# Binder design against the strands of CheW

The site on CheW, a purine-binding chemotaxis protein from Acetobacteraceae, posed a mixed chemical problem. Its strands presented hydrophobic side chains among charged residues and exposed backbone groups, so a helical binder had to cover a greasy surface without leaving polar atoms buried and unpaired.

Target sequence: MSVLATRPDSGPSATAEAQYVTCTLGDAEYGIDILSVREIKGWSETTALPHAPDWVRGVINLRGTIVPILDLRARFGLGLTATTAMHVVVIIQTATRMAGLLVDGVSDIIAVAAEEVRAVPEIGTSVPERLLAGLIPREGGMVSLVSLDNLLNLPDAETTPAQ

Starting minibinder, 66 residues: SAEQAERDFQRFAREIIEKARRLKRQGFSNREIIDRLRPDLRRFQRRYPHGYYRIIYRLFRFRLYN

Predicted structure:
């Protein structure tokens, strides 16, 4: 097992590469820490949760575990996903939470040196900066790294779906 | 047919995984393996858009991250 240089503010071994599964929302590409990924599955309808924020689509029963499904587009304030059979759910596990992220698709597995991760500028992203952990320049664009802790743990009062 | 398309998908998926396994045995790094597979992955994505995530998950399970 290699030690992943997992987050921009984390500094494990200088010889470790950070690894991500990339997913898409339209033309934009996002990276999810591969060590947090548990499963990648196709979209299926969820059980709704009353009073949940708009970006919580509901829950699923994943082999006996109740897992909330977050609409990543909506969590970023970019509108609700109009779901199709093409949509994908990435099941993630952090130290404290398990969740599914509804995305348009998954595209790649990338491995980058920790030094290749750039800070998120305060201006120039369409996604709230607090939900991103870093940027990776790639041929043809940028991969925006998701802050899974902030994605899952920010209070509802601080997370409004706004443009 | 749907059955034929699934058999074709599984055959192609096995070929990609076998290539990844061979490259790993030859000592290529995960980055090098991913880079060498990427053209095949893009062709697969165009041919099987609905099933493409299944290949990414199989590569994840193959542990290209270690």
């Amino acid at each position: 097992m290699s030690v992943l240089a997992t987050r921009p503010d984390s500094g494990p071994s200088a010889t470790a590469e950070a690894q991500y599964v990339t997913c898409t929302l339209g033309d934009a590409e996002y990276g999810i820490d591969i060590l947090s990924v548990r499963e990648i599955k196709g979209w299926s309808e969820t059980t709704a949760l009353p009073h949940a924020p708009d970006w919580v689509r509901g829950v699923i029963n994943l082999r006996g575990t109740i897992v909330p499904i977050l609409d990543l587009r909506a969590r970023f304030g970019l509108g609700l996903t109009a779901t199709t059979a093409m949509h994908v759910v990435v099941i993630i596990q952090t130290a404290t939470r398990m969740a599914g992220l509804l995305v348009d698709g998954v595209s790649d597995i990338i491995a980058v040196a920790a030094e290749e991760v750039r800070a998120v500028p305060e201006i120039g992203t369409s996604v709230p900066e607090r939900l991103l952990a870093g940027l990776i320049p790639r041929e043809g664009g940028m991969v925006s790294l998701v802050s899974l802790d902030n994605l899952l743990n920010l209070p509802d009062a601080e997370t409004t779906p706004a443009q | 047919s749907a059955e034929q398309a699934e058999r074709d998908f599984q055959r192609f998926a096995r070929e990609i995984i076998e290539k990844a396994r061979r490259l790993k045995r030859q000592g290529f790094s995960n980055r090098e393996i991913i880079d060498r597979l990427r053209p095949d992955l893009r062709r697969f994505q165009r041919r099987y858009p609905h099933g493409y995530y299944r290949i990414i998950y199989r590569l994840f399970r193959f542990r290209l991250y270690n």

All structures and binding effects described here were computed, not measured.

## 1. Position 38

For the variant with R to Q at position 38, predicted affinity declined sharply. On the binder's second helix, R38 had formed a salt bridge with target D108, despite lying near the positive target R138. The variant could not be placed reliably, plausibly because neutral glutamine could not replace that charge pairing.

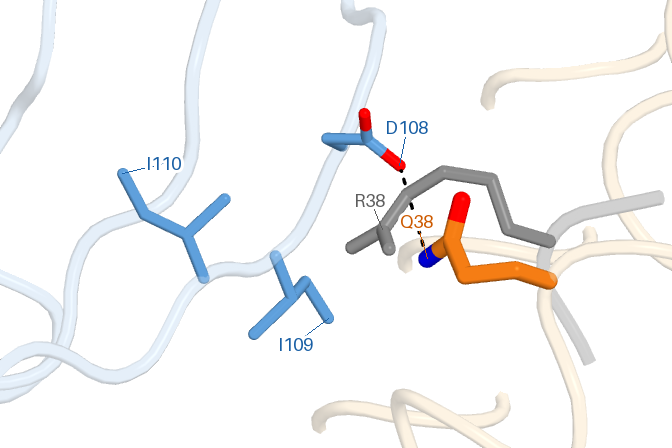
R to Q at position 38, with the old side chain gray, the new one orange and target D108, I109 and I110 blue. Only one of the repeated predictions is pictured each time, with dashes for its possible hydrogen bonds; some don't hold up in repeat predictions, and the text doesn't count them.

## 2. Positions 59 and 60

Changing L to N at position 59 and F to L at position 60 seemed highly unfavorable to modelled binding. On the third helix, L59 had grazed target I109, while F60 had rested against target I34 and V37. No dependable pose emerged. Lost hydrophobic surface may have mattered, but neither change was tested alone.

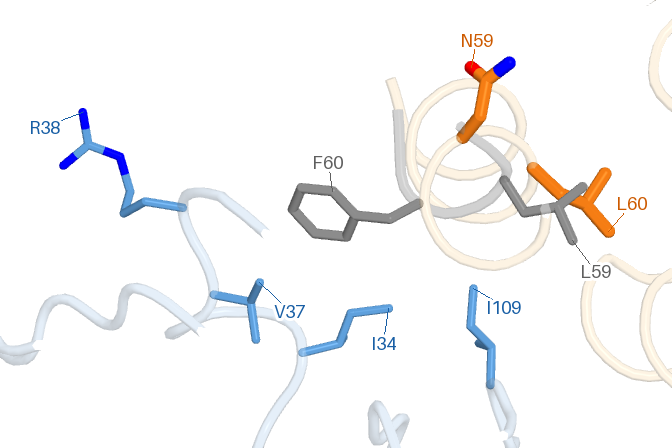
L to N at position 59 and F to L at position 60, overlaid on the earlier pose beside target I34, V37, R38 and I109.

## 3. Position 38

The binding prediction for R to V at position 38 was a large loss, and the binding mode became uncertain. Like glutamine, valine had no charge to offer target D108, which strengthened the inference that the salt bridge mattered.

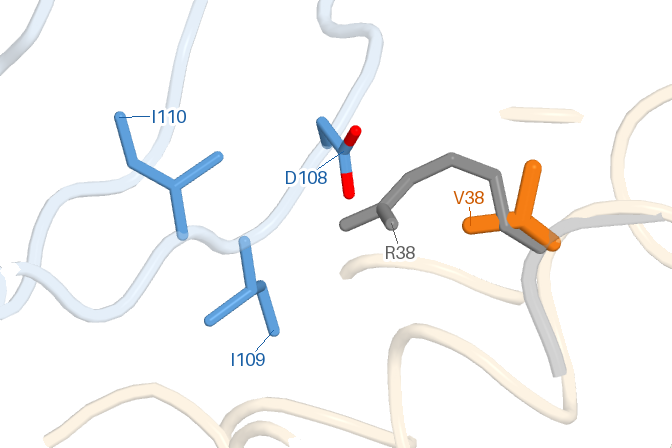
R to V at position 38, overlaid on the earlier pose beside target D108, I109 and I110.

## 4. Position 49

Predicted affinity went down steeply with P to W at position 49. The third-helix proline had only brushed target M86, and the variant had no trustworthy pose. So slight a contact did not explain the loss.

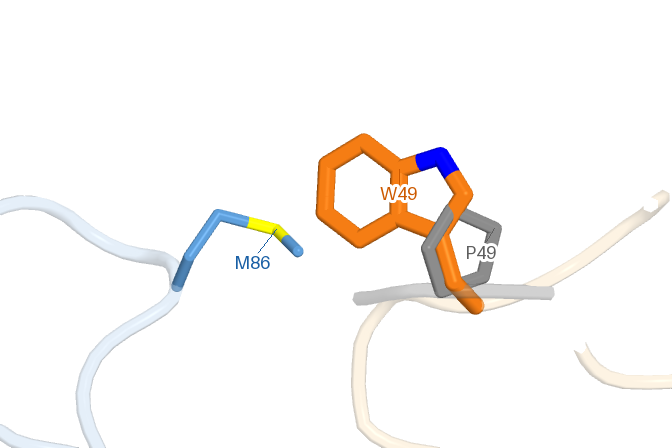
P to W at position 49, overlaid on the earlier pose beside target M86.

## 5. Position 59

With L to Y at position 59, the modelled hold on the target was far looser than the starting design's. Leucine had scarcely reached target I109, and tyrosine's placement was unresolved. Leucine may have supported the binder's own fold, though the contacts could not establish that.

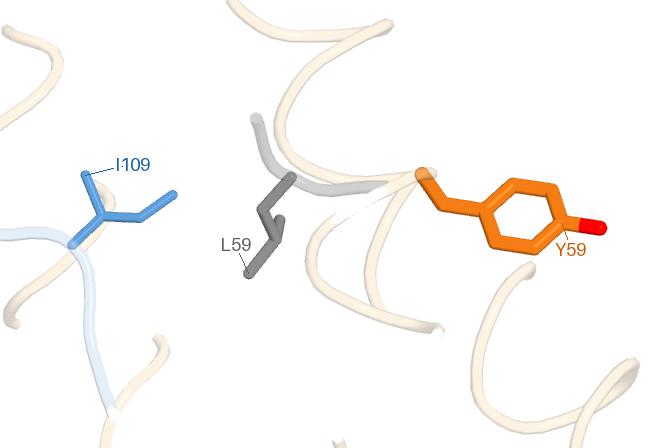
L to Y at position 59, overlaid on the earlier pose beside target I109.

## 6. Position 60

The variant with F to V at position 60 was expected to bind more strongly than the start, and became the best design so far. Valine met target I34 and V37, as phenylalanine had. Its compact, branched shape perhaps let the helix settle more comfortably on this hydrophobic patch.

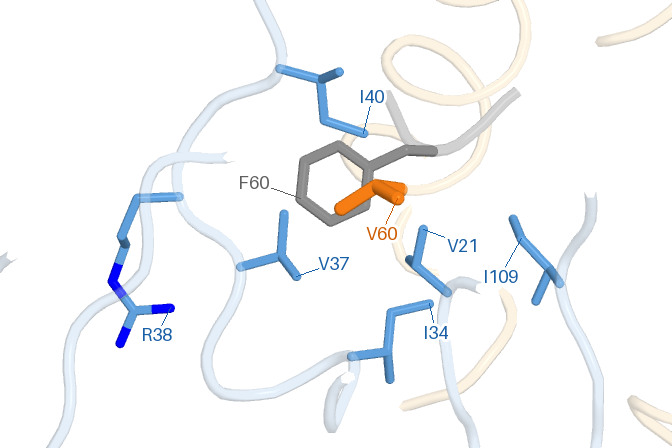
F to V at position 60, among target V21, I34, V37, R38, I40 and I109.

## 7. Position 57

With Y to F at position 57, computed affinity held steady, and the change was not kept. Tyrosine had hydrogen-bonded to the backbone of target R38 and lain against target E39 and I40. Phenylalanine lost the bond but packed along the same stretch, suggesting that the hydroxyl added little.

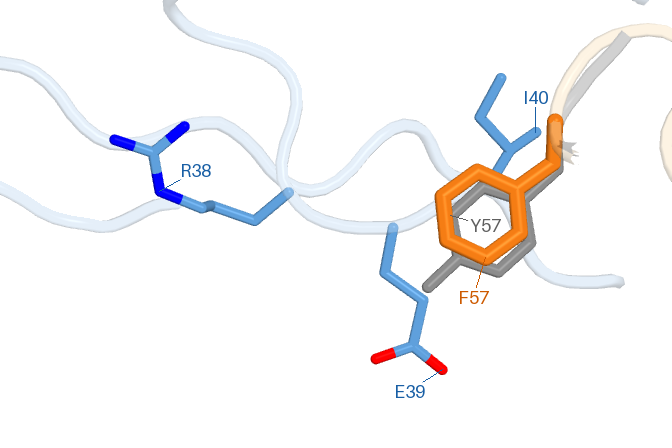
Y to F at position 57, beside target R38, E39 and I40.

## 8. Positions 52 and 65

Placed in the best design so far, Y to R at position 52 with Y to F at position 65 appeared unfavorable to predicted binding. R52 preserved tyrosine's packing and hydrogen bond to the backbone of target S107. F65 lost contact with target Q19 and I109, and elsewhere binder R42 lost its salt bridge to target D108. This variant alone could not separate the changes.

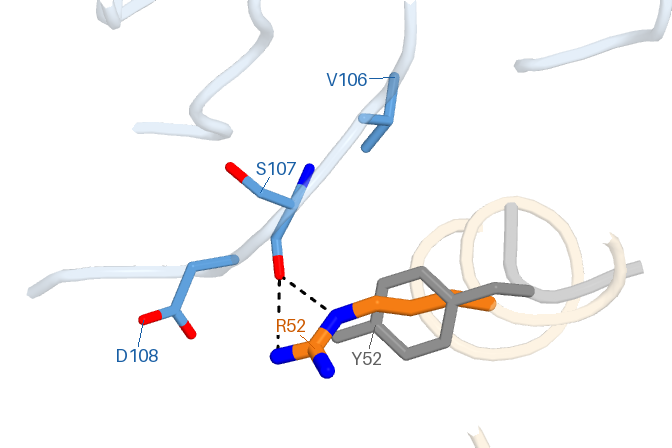
Y to R at position 52, beside target V106, S107 and D108.

## 9. Position 65

For Y to F at position 65 alone, the prediction was no change in binding, and tyrosine stayed. Near the binder's end, its backbone hydrogen bond to target Q19 and packing against target Q19 and I109 seemed dispensable, since F65 kept neither. The previous loss therefore pointed to binder R52, alone or in combination.

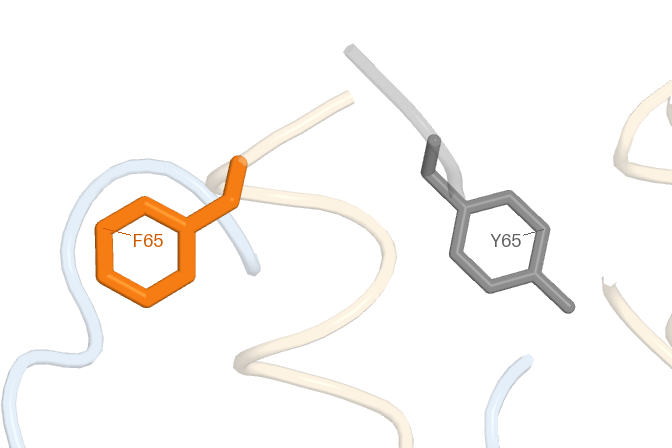
Y to F at position 65, with the old binder overlaid on the new pose.

## 10. Position 56

Predicted affinity stayed about the same with I to V at position 56, which was not adopted. Isoleucine had touched target V106, D108 and I109, whereas valine touched target I40, V106 and I109. Either branched side chain apparently suited this largely nonpolar surface.

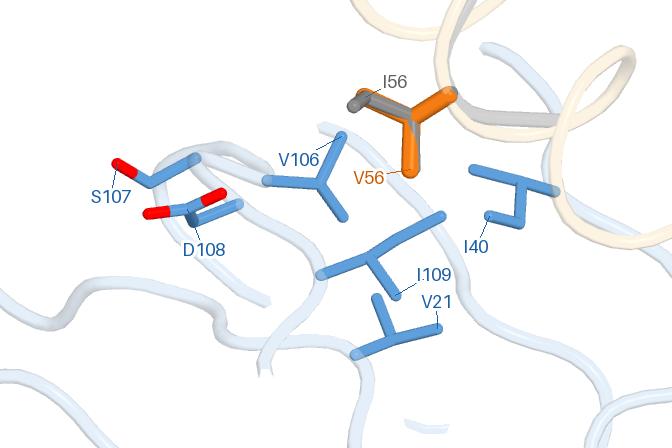
I to V at position 56, among target V21, I40 and V106 through I109.

## 11. Positions 34 and 63

With I to M at position 34 and R to F at position 63, the computed hold was firmer than in the best design so far, and both changes were carried forward. Binder M34 maintained the second helix's contact with target I109. Where R63 had found no lasting partner, F63 lay against target Q19 and I109.

Binder N30 also gained a hydrogen bond to target Q19, and binder I56 reached target S107. Fuller burial of target I109 was a plausible explanation, although neither change could be credited separately.

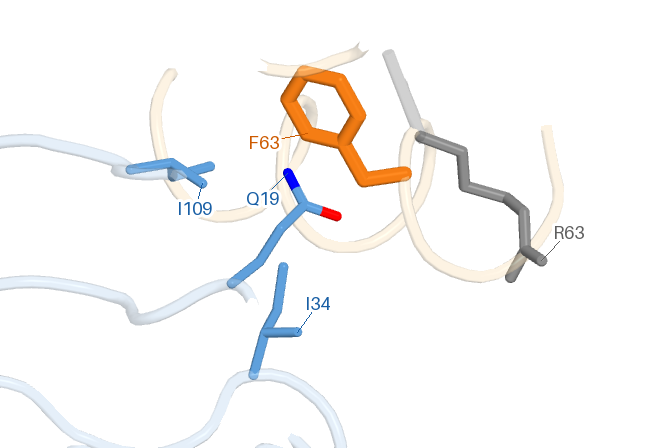
R to F at position 63, beside target Q19, I34 and I109.

## 12. Position 36

The variant with R to V at position 36 was expected to bind on par with the best design so far, and was set aside. Neither side chain engaged the target consistently from this second-helix position, which probably explained the tolerance.

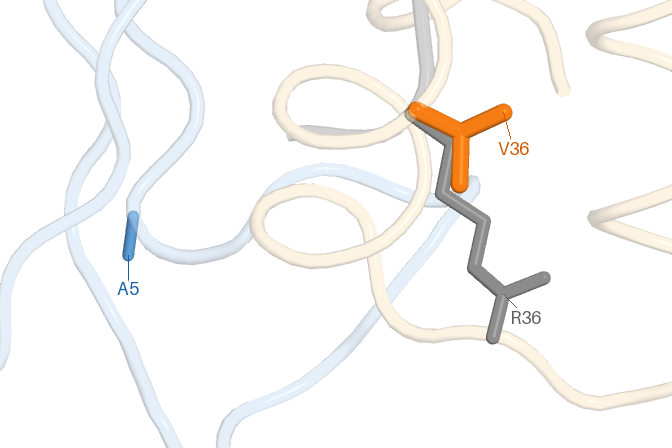
R to V at position 36, with target A5.

## 13. Positions 27 and 52

With G to M at position 27 and Y to H at position 52, modelled affinity held level, and neither was retained. Loop position 27 had no stable target contact before or after. H52 reproduced tyrosine's packing and backbone hydrogen bond at target S107. Arginine had done so too, so a largely neutral ring may have mattered beyond those contacts.

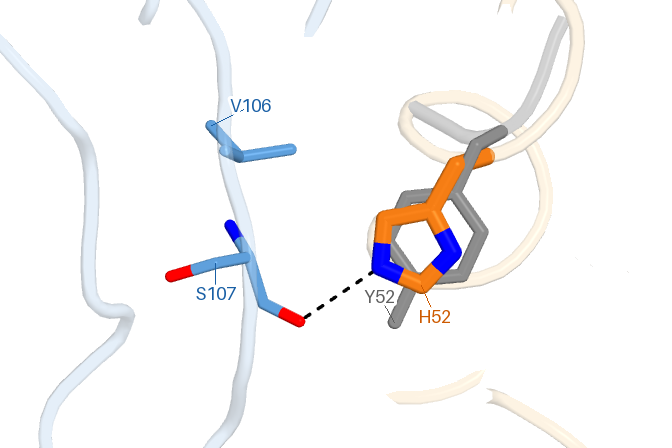
Y to H at position 52, beside target V106 and S107.

## 14. Positions 36 and 38

Combining R to F at position 36 with R to Y at position 38 seemed unfavorable to computed binding. Position 36 remained unengaged, while Y38 only skimmed target D108, where arginine had formed a salt bridge. Binder R42 and I56 also lost their contacts with that aspartate. This fitted a need for positive charge at position 38, without excluding an effect of F36.

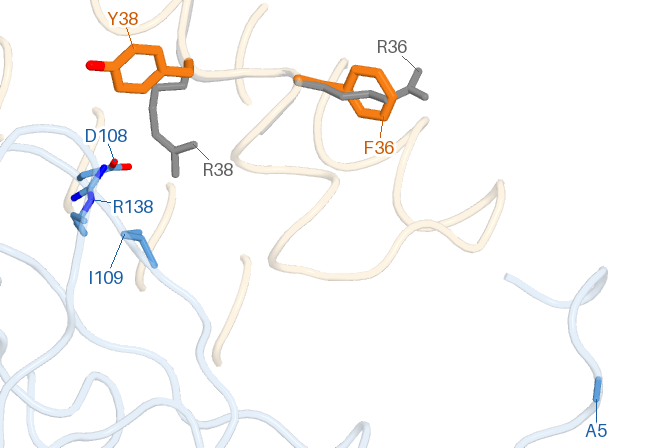
R to F at position 36 and R to Y at position 38, with target A5, D108, I109 and R138.

## 15. Positions 31 and 49

The binding prediction for R to N at position 31 with P to W at position 49 was a loss. R31 had formed salt bridges with target E17 and E116 and a hydrogen bond to the backbone of target A111. The shorter, neutral asparagine kept only the packing against that alanine.

W49 touched target M86, as proline had, while binder R42 and I56 let go of target D108. Since W49 had already fared badly alone, either change could have contributed.

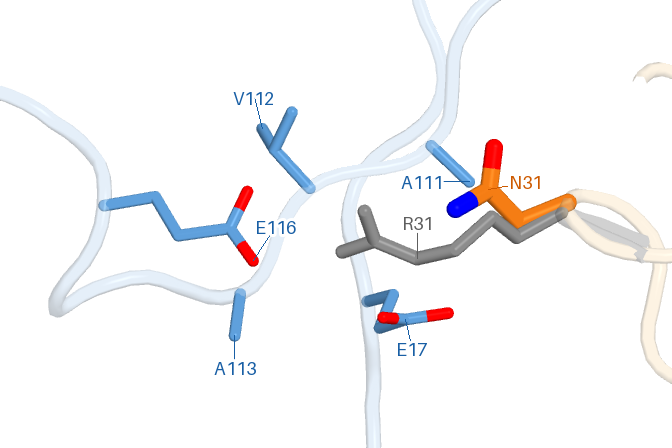
R to N at position 31, among target E17, A111, V112, A113 and E116.

## 16. Position 57

Predicted affinity was essentially unchanged by Y to Q at position 57, so tyrosine remained. Glutamine still lay along target E39 and I40, but hydrogen-bonded to the backbone of target I40 instead of target R38. Binder I56 lost contact with target S107, and binder V60 with target I109, at no evident cost. A ring therefore seemed optional here.

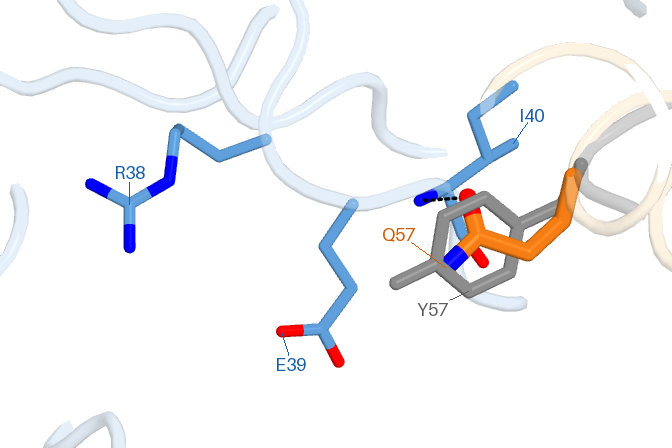
Y to Q at position 57, beside target R38, E39 and I40.

## 17. Positions 28 and 36

With F to A at position 28 and R to K at position 36, the modelled hold was far looser than in the best design so far. Neither position contacted the target steadily, before or after. Yet the pose shifted, separating binder I56 from target S107 and D108, and binder V60 from target I109. Because position 36 had tolerated valine, lost structural support from loop residue F28 was the likelier cause, though it was not isolated.

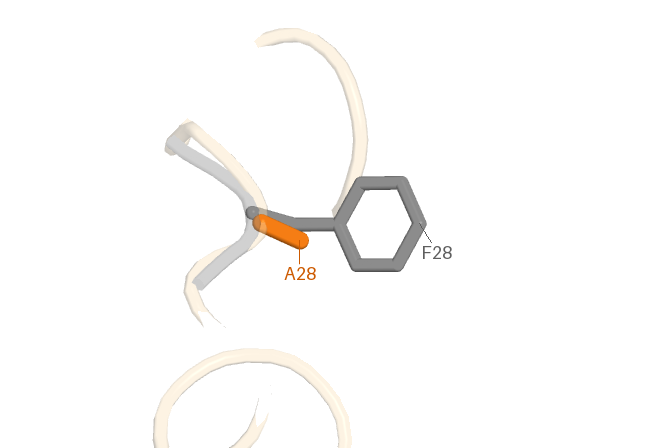
F to A at position 28, with the old binder overlaid on the new pose.

## The best design and what the predictions favored

The best design overall combined I to M at position 34, F to V at position 60 and R to F at position 63. It was predicted to bind far better than the start, with a confidently modelled interface.

Final sequence: SAEQAERDFQRFAREIIEKARRLKRQGFSNREIMDRLRPDLRRFQRRYPHGYYRIIYRLVRFFLYN

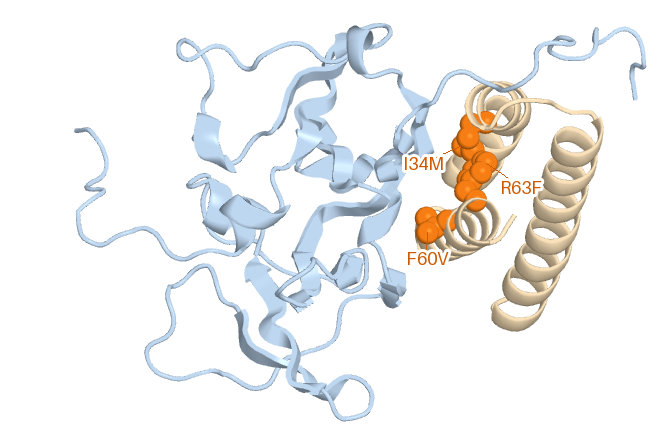
The final complex, with the target pale blue, the binder pale orange and side chains that differ from the start as orange spheres.

On the binder's second helix, the predictions favored positive side chains facing the target's acids: R38 and R42 toward target D108, and R31 toward target E17 and E116. They also favored hydrophobic cover around target I109, supplied by M34, a branched residue at 56, compact V60 and aromatic F63.

Binder Y53 lay across target I40, K41, G42 and V88, but was never varied. Position 52 accepted Y or H against target S107, position 57 accepted Y, F or Q, and position 65 accepted Y or F.

The predictions argued against neutral residues at 38, tryptophan at 49, tyrosine at 59 and probably arginine at 52. Paired changes also suggested caution in replacing R31 or F28. Even residues with little target contact, such as L59, appeared worth preserving.